Engineer: The target is a bacterial toxin, or possibly one domain of it: MKPFNWNHIKNQQLIEDRQISFEDILFFIQKGRLLDDIEHPNKTKYLNQRVFVVEVDEYAYLVPYIESDNEIFLKTVIPSRKATKQYLGGKS

The starting binder is a nanobody: QVQLVESGGGLVQAGGSLRLACIASGRTSSIRLMAWFRQAPGKEREFVAAITWIGGITYYGESVKGRFTISRDNAKNTVYLQMNRLKPEDTAVYFCAASKRVRAGNLGPSNFDFWGQGTQVTVSS

This is the structural model for those sequences.
Amino acid sequence: MKPFNWNHIKNQQLIEDRQISFEDILFFIQKGRLLDDIEHPNKTKYLNQRVFVVEVDEYAYLVPYIESDNEIFLKTVIPSRKATKQYLGGKS
Amino acid sequence: QVQLVESGGGLVQAGGSLRLACIASGRTSSIRLMAWFRQAPGKEREFVAAITWIGGITYYGESVKGRFTISRDNAKNTVYLQMNRLKPEDTAVYFCAASKRVRAGNLGPSNFDFWGQGTQVTVSS
Repeated sequence: MKPFNWNHIKNQQLIEDRQISFEDILFFIQKGRLLDDIEHPNKTKYLNQRVFVVEVDEYAYLVPYIESDNEIFLKTVIPSRKATKQYLGGKS
Repeated sequence: QVQLVESGGGLVQAGGSLRLACIASGRTSSIRLMAWFRQAPGKEREFVAAITWIGGITYYGESVKGRFTISRDNAKNTVYLQMNRLKPEDTAVYFCAASKRVRAGNLGPSNFDFWGQGTQVTVSS
């Protein structure tokens, strides 16, 4: 399996601002909480970008990423009310 | 385009084992989920097992849970189906399928983008 990577400054910002880390995302993917893995809807602006949809504590997060030959690079972590409603049926 | 080629089918006695392989080629970087389906004569395609490309998360149909194991070779674009304790009712054409997304709550055949030609598995009593 390809290694996951990310910008460490961005990870620190996510921890400070949103109390979630890329390590948390990896943990929940490995626990089977990957709800979806889709191409980015805006292919023109975000060519070759994809999005994980991950459940963390009954809430859905969007995780844009880029896959290369050597790694899966996570861009950010976005909590999503819309995705929570769509994938989890409005739990919360 | 993605091409899927199955192998490993054949004739086996009840209680025996077979291992199917499916090799993906072409634009395989788009694959996020691979699966096995099966179809007996006169019946609809039945979901057997699936594995996510990222995370290695596995799913099984109820009729095969505990007897079949799906796995993926990370160095190859290959998925395997280990079929143990085979029964005559497992007789079917087994199809490899792949999807460009994971839709964990809906693993029906309409959600798969690419299909192989199938390999026959026949289980005799």

Which site are we looking at?

Analyst: It spans target strand residues L35 to I38, R50, F52, Y65, E67 and I72, helix residues L26, I29, Q30 and Y87, and loop residues M1, F4, G32 and L34. Numbering is sequential along each chain, not by an antibody scheme. All structures and binding outcomes here are computed, not measured.

Engineer: Take L107→Y in the binder's CDR3. The starting design has no reliable pose, so L107's contacts are unknown. True or false: this costs binding.

Analyst: False; it is predicted to gain binding and becomes the current lead. Y107 makes no lasting contact with the target, so contacts don't explain the gain.

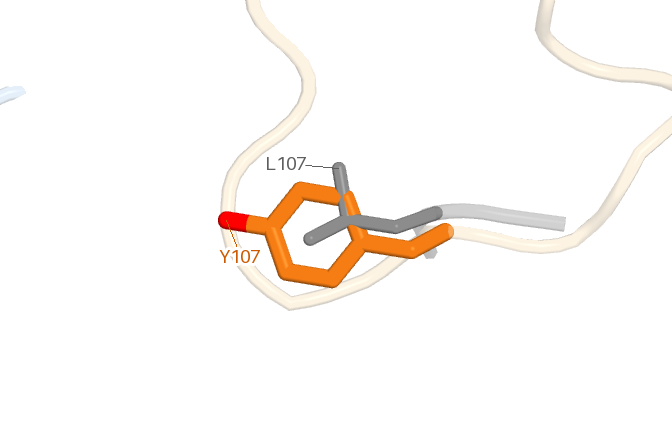
L107→Y, with the old side chain gray and the new one orange; target residues, otherwise blue, are too distant to appear. The close-ups each come from a single predicted structure, whose polar contacts are dashed; the text counts only contacts that most of the models share.

Engineer: In CDR1, S29 grazes target E67. Binder R32 forms salt bridges with target D37 and E67, hydrogen-bonds to Y65, and lies against D37 and the like-charged R50. How do S29→I and R32→Y affect the bound state?

Analyst: It is predicted to be greatly destabilised, with no reliable pose. Losing arginine's charge beside acidic residues is a likely cause, though either mutation could contribute.

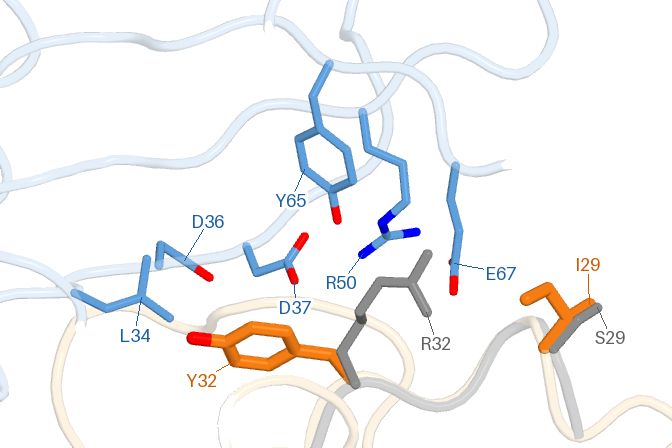
S29→I and R32→Y, overlaid on the earlier pose near target D37, Y65 and E67.

Engineer: Imagine V102→F with R103→G in CDR3. V102 rests against target D36 and D37, hydrogen-bonding to them through its backbone, while R103 skims target L35 and D36. How does affinity compare?

Analyst: Predicted affinity is much lower, and no clear pose emerges. Phenylalanine may crowd the target strand, or glycine may loosen the loop.

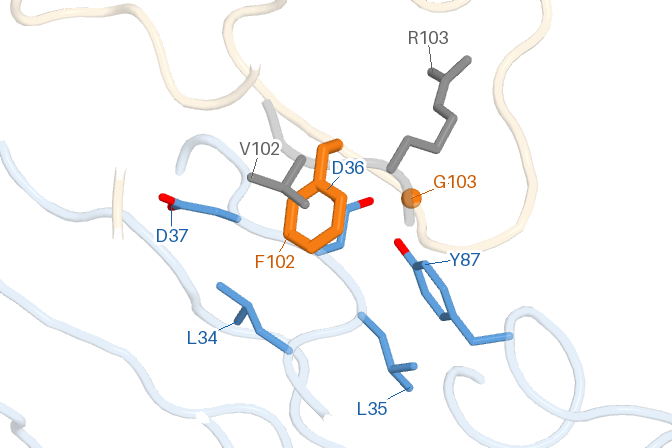
V102→F and R103→G beside target L35, D36 and D37.

Engineer: Binder R101, also in CDR3, forms a salt bridge with target D36, contacts I38 and hydrogen-bonds to Y87. True or false: R101→V costs binding.

Analyst: True, the predicted loss is large, and the pose becomes uncertain. Valine is short and uncharged, so it probably cannot replace the links to target D36 and Y87.

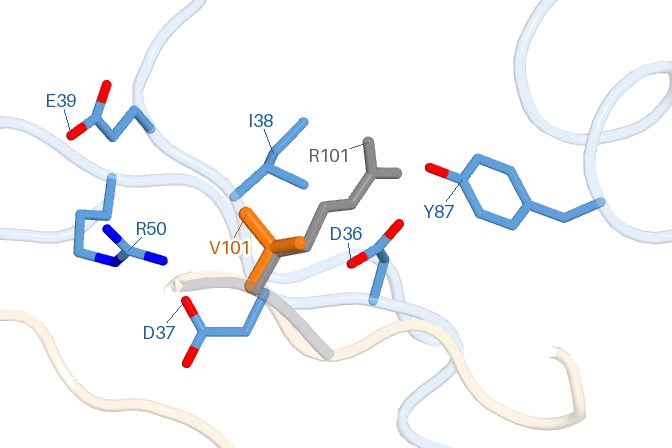
R101→V, overlaid on the earlier pose near target D36, I38 and Y87.

Engineer: What do Y59→F and R101→K do to the bound state? Y59 in CDR2 only brushes target L34, and R101 engages target D36, I38 and Y87.

Analyst: They strongly destabilise it in the prediction, leaving no dependable pose. Lysine keeps the charge, so arginine's reach and hydrogen-bonding geometry may matter, but Y59→F could share the blame.

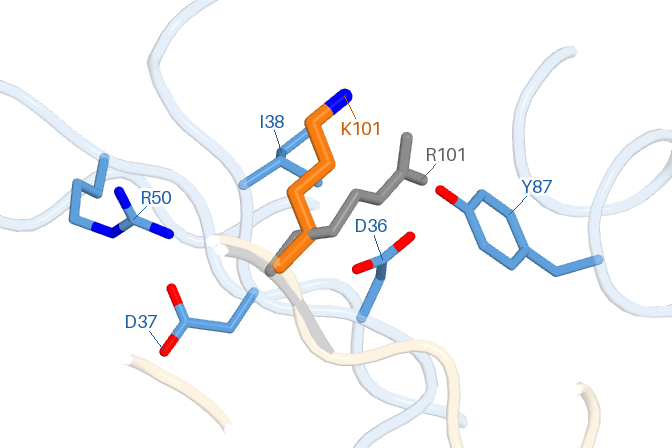
R101→K, overlaid on the earlier pose near target D36, I38 and Y87.

Engineer: Picture the current lead with G55→V and V102→I. G55 in CDR2 just reaches target M1, and V102 lies along target D36 and D37. Where does affinity go?

Analyst: Higher, by prediction, and both mutations carry forward. V55 meets target F4 and I29. I102 adds target L34 but loses the backbone pairing with D37, and binder I57 leaves target G32 and L34. Burying more hydrophobic surface may explain the gain, though neither mutation is isolated.

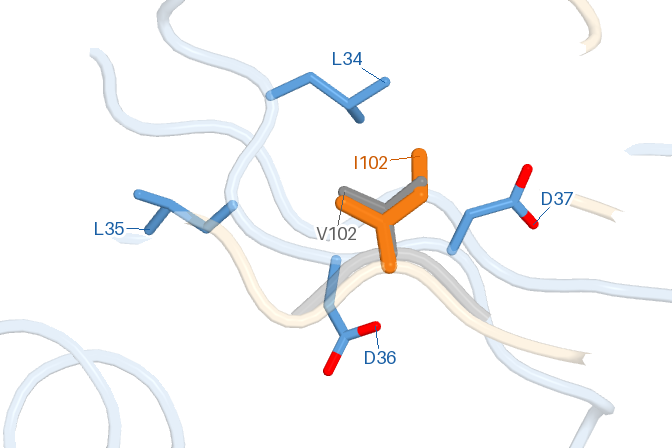
V102→I beside target L34, D36 and D37.

Engineer: Binder R32 still has its polar links to target D37, E67 and Y65. True or false: R32→L alone costs binding.

Analyst: True; modelled binding falls sharply, with no trustworthy pose. Leucine offers neither charge nor side-chain hydrogen bonds, which suggests that hydrophobic bulk cannot satisfy this acidic spot.

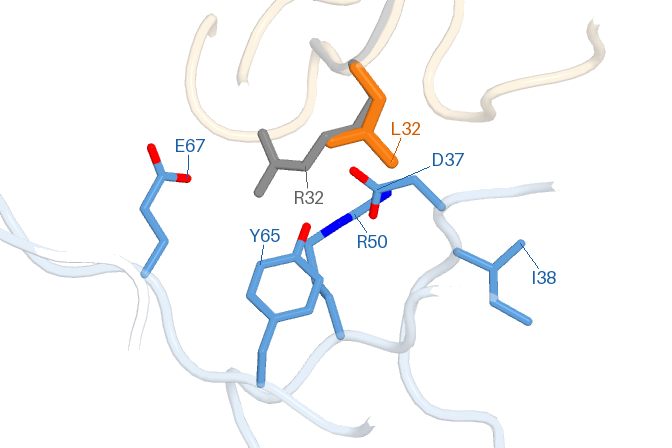
R32→L, overlaid on the earlier pose near target D37, Y65 and E67.

Engineer: How would you characterise the bound state after R32→P and I102→N? R32 bridges target D37 and E67, and I102 covers target L34, D36 and D37.

Analyst: Severely destabilised, the prediction says, and the binder cannot be placed with confidence. Proline removes the charge and may distort CDR1, while asparagine puts a polar group by target L34. Either could hurt.

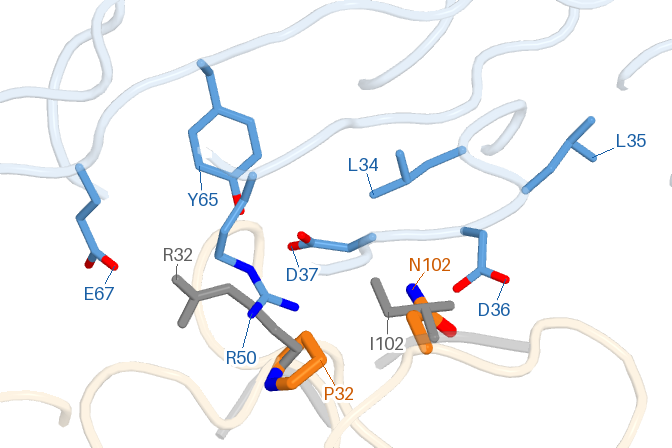
R32→P and I102→N, overlaid on the earlier pose near target L34, D37 and E67.

Engineer: Suppose a version differs only by I54→V and I102→K. I54 in CDR2 sits against target Y65 and I72, and I102 against target L34, D36 and D37. How does its affinity compare?

Analyst: It is expected to be far lower, with no settled pose. Valine may underfill a hydrophobic patch, or lysine may fit poorly despite the nearby target aspartates.

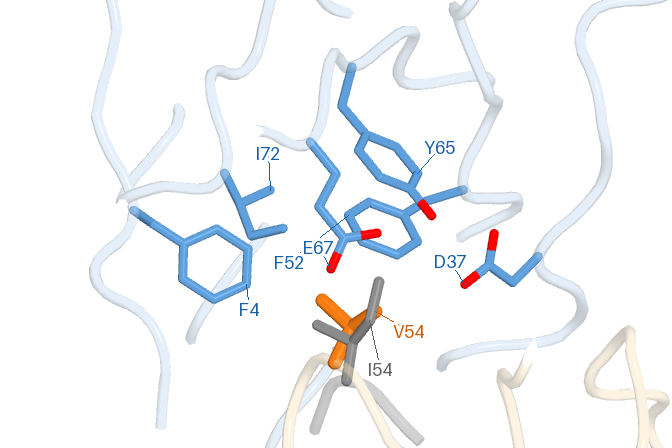
I54→V among target F4, F52, Y65 and I72.

Engineer: In CDR3, R103 lightly touches target L35 and D36, while A104 rests on target L35 and pairs with its backbone. True or false: R103→N with A104→K costs binding.

Analyst: False; predicted binding improves, and both join the current lead. N103 makes a backbone hydrogen bond to target D36. K104 keeps the L35 contacts and hydrogen-bonds to the backbone of target G32, while binder V55 gains target Q30. Together they may fasten CDR3 more firmly along the strand.

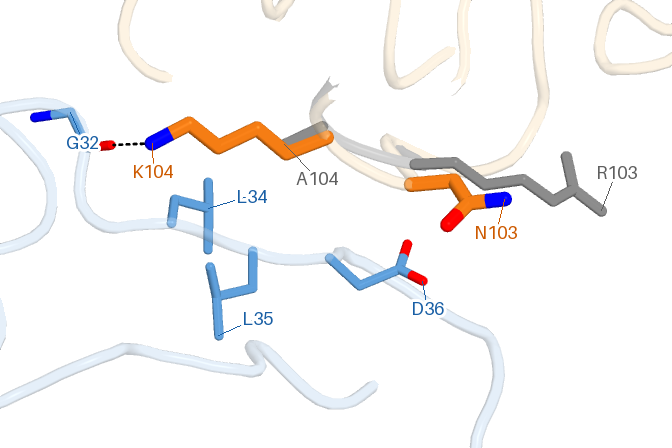
R103→N and A104→K beside target G32, L35 and D36.

Engineer: What is the impact of R101→P and I102→H on the bound state? R101 holds target D36, I38 and Y87, and I102 contacts target L34, D36 and D37.

Analyst: The modelled complex is heavily destabilised and its pose unclear. Proline forfeits the salt bridge and may bend the loop, and histidine may suit the neighbouring position poorly.

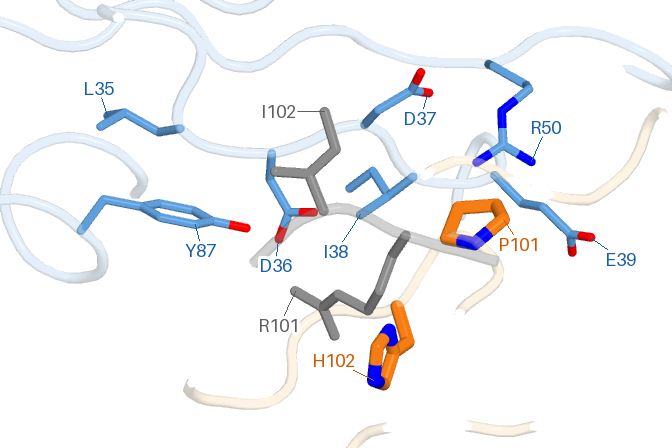
R101→P and I102→H, overlaid on the earlier pose near target D36, I38 and Y87.

Engineer: Imagine only R32→I, replacing the arginine that links target D37, E67 and Y65. What happens to affinity?

Analyst: Computed affinity is far lower, without a credible pose. Isoleucine fares like leucine, which points to the missing polar interactions more than to side-chain branching.

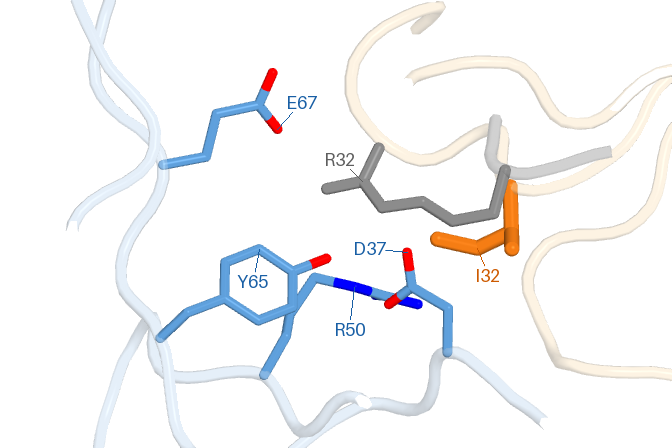
R32→I, overlaid on the earlier pose near target D37, Y65 and E67.

Engineer: Binder I57 in CDR2 now leans on target Q30. True or false: I57→L costs binding.

Analyst: False; it gains predicted binding and is kept. L57 lies against target G32, and binder V55 loses its contact with target Q30. Leucine's shape may suit this target loop better, though the contacts offer little explanation.

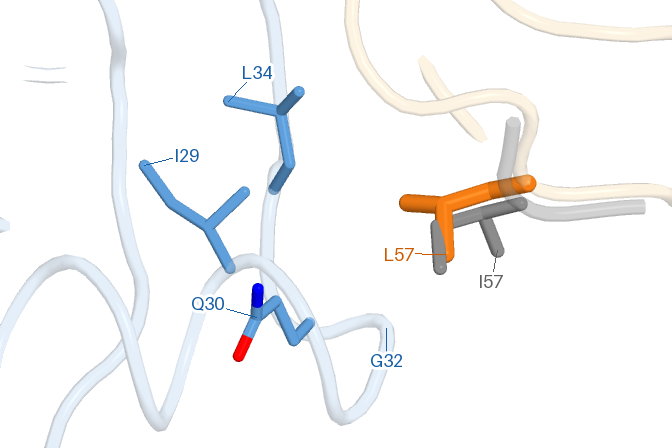
I57→L beside target Q30, G32 and L34.

Engineer: How does the bound state respond to R32→Q and I54→M? R32 retains its salt bridges to target D37 and E67, and I54 now nestles among target F4, F52, Y65 and I72.

Analyst: It is predicted to be much less stable, with no reliable placement. Glutamine can hydrogen-bond but lacks the charge, and flexible methionine may fill the patch less snugly. Their effects cannot be separated.

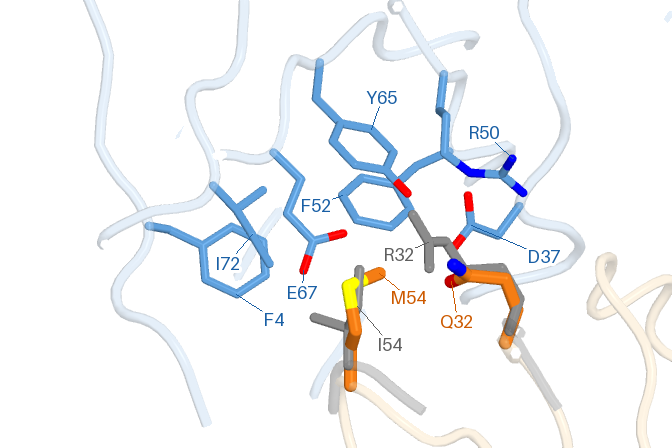
R32→Q and I54→M near target D37, F52, Y65 and E67.

Engineer: Consider a version with V55→F and I102→V. V55 currently touches target M1 and I29, and I102 target L34, D36 and D37. How does affinity compare?

Analyst: Predicted affinity is higher, making this the current lead. F55 spreads across target F4, L26, I29, L34 and F52. V102 gives up target L34 but recovers the backbone pairing with D37. The ring plausibly fills a hydrophobic hollow, though the restored pairing may also contribute.

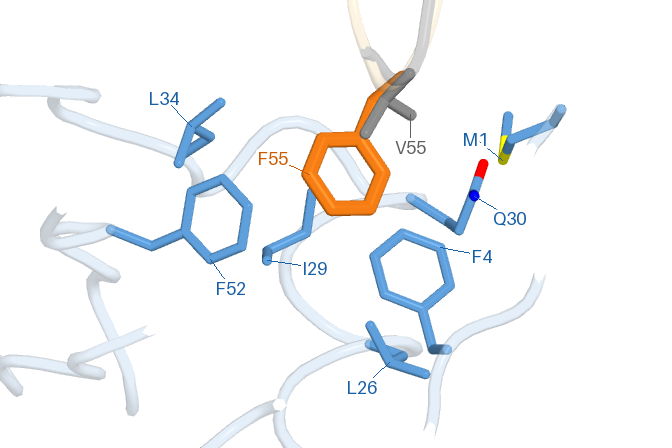
V55→F among target F4, L26, I29, L34 and F52.

Engineer: Neither S99 nor F112 in CDR3 has a persistent target contact. True or false: S99→R with F112→M costs binding.

Analyst: False; computed binding improves, and both are retained. Neither new residue steadily touches the target, though target L34 now meets binder V102 instead of F55. A shift in loop shape is possible, but the contacts don't establish a cause.

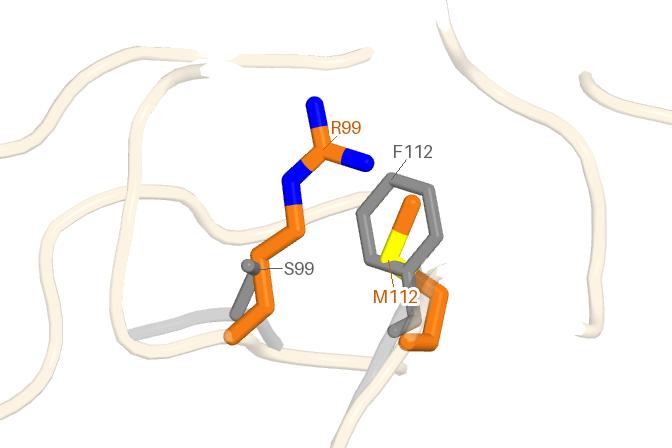
S99→R and F112→M, with no target residue near enough to draw.

Engineer: How would you describe the bound state with V102→F and N103→G? V102 contacts target L34, D36 and D37, and both binder residues make backbone hydrogen bonds to D36.

Analyst: Greatly destabilised, according to the prediction. F102 contacts target L34, L35 and D36 and still pairs with D37's backbone, while G103 only grazes target L35 and D36. Their hydrogen bonds to D36 vanish, as does binder R101's bond to target Y87. Added bulk, added flexibility or both probably disturb the loop's fit.

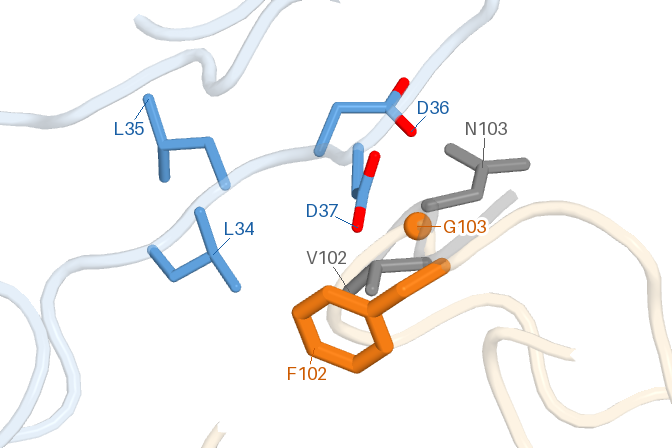
V102→F and N103→G beside target L34, L35, D36 and D37.

Engineer: Imagine L57→G with N103→R. L57 now rests on target L34, and N103 has its backbone bond to target D36. How does affinity compare with the current lead's?

Analyst: It is predicted to be much lower. G57 has no steady contact, and R103 lies against target D36 and Y87 without that hydrogen bond. Target L34 switches from binder V102 back to F55. Losing leucine's packing or the backbone bond could account for the drop.

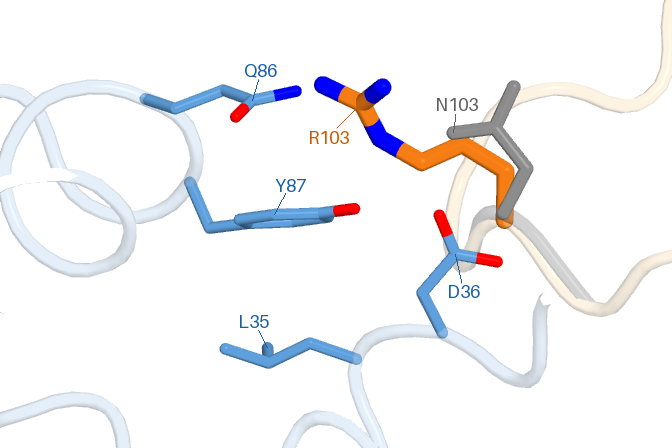
N103→R beside target L35, D36, Q86 and Y87.

Engineer: Which design comes out best overall?

Analyst: The one carrying G55→F, I57→L, S99→R, R103→N, A104→K, L107→Y and F112→M. It has a confidently modelled interface and far better predicted binding than the start: QVQLVESGGGLVQAGGSLRLACIASGRTSSIRLMAWFRQAPGKEREFVAAITWIFGLTYYGESVKGRFTISRDNAKNTVYLQMNRLKPEDTAVYFCAARKRVNKGNYGPSNMDFWGQGTQVTVSS

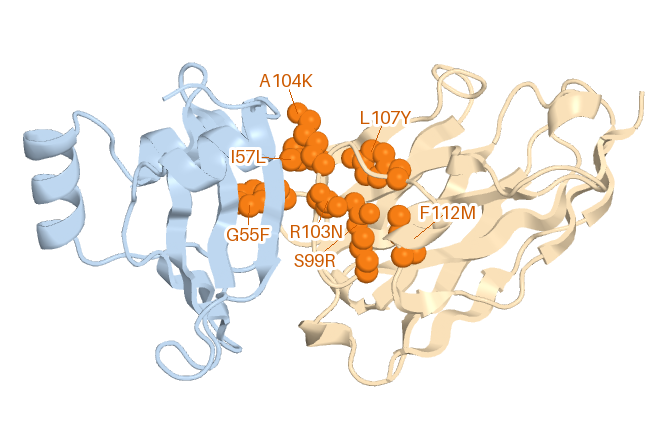
The whole final complex, with the target pale blue, the binder pale orange and side chains that differ from the start as orange spheres.

Engineer: What does this target want from a binder?

Analyst: The predictions favour arginine at binder position 32, facing target D37 and E67, and at 101, facing target D36 and Y87. In CDR2 they favour hydrophobic side chains: I54 and the aromatic F55 around target F4 and F52, and L57 by target L34. In CDR3 they favour backbone hydrogen bonds along target L35 to D37, with valine or isoleucine at binder position 102, followed by N103 and K104. Binder Y107 and the R99 and M112 pair appear to help indirectly.

They disfavour uncharged replacements for R32 or R101, where single mutations give the clearest evidence. Lysine at 101, aromatic or polar residues at 102, glycine at 57 or 103, and valine or methionine at 54 also look best avoided, though each appears only alongside another mutation.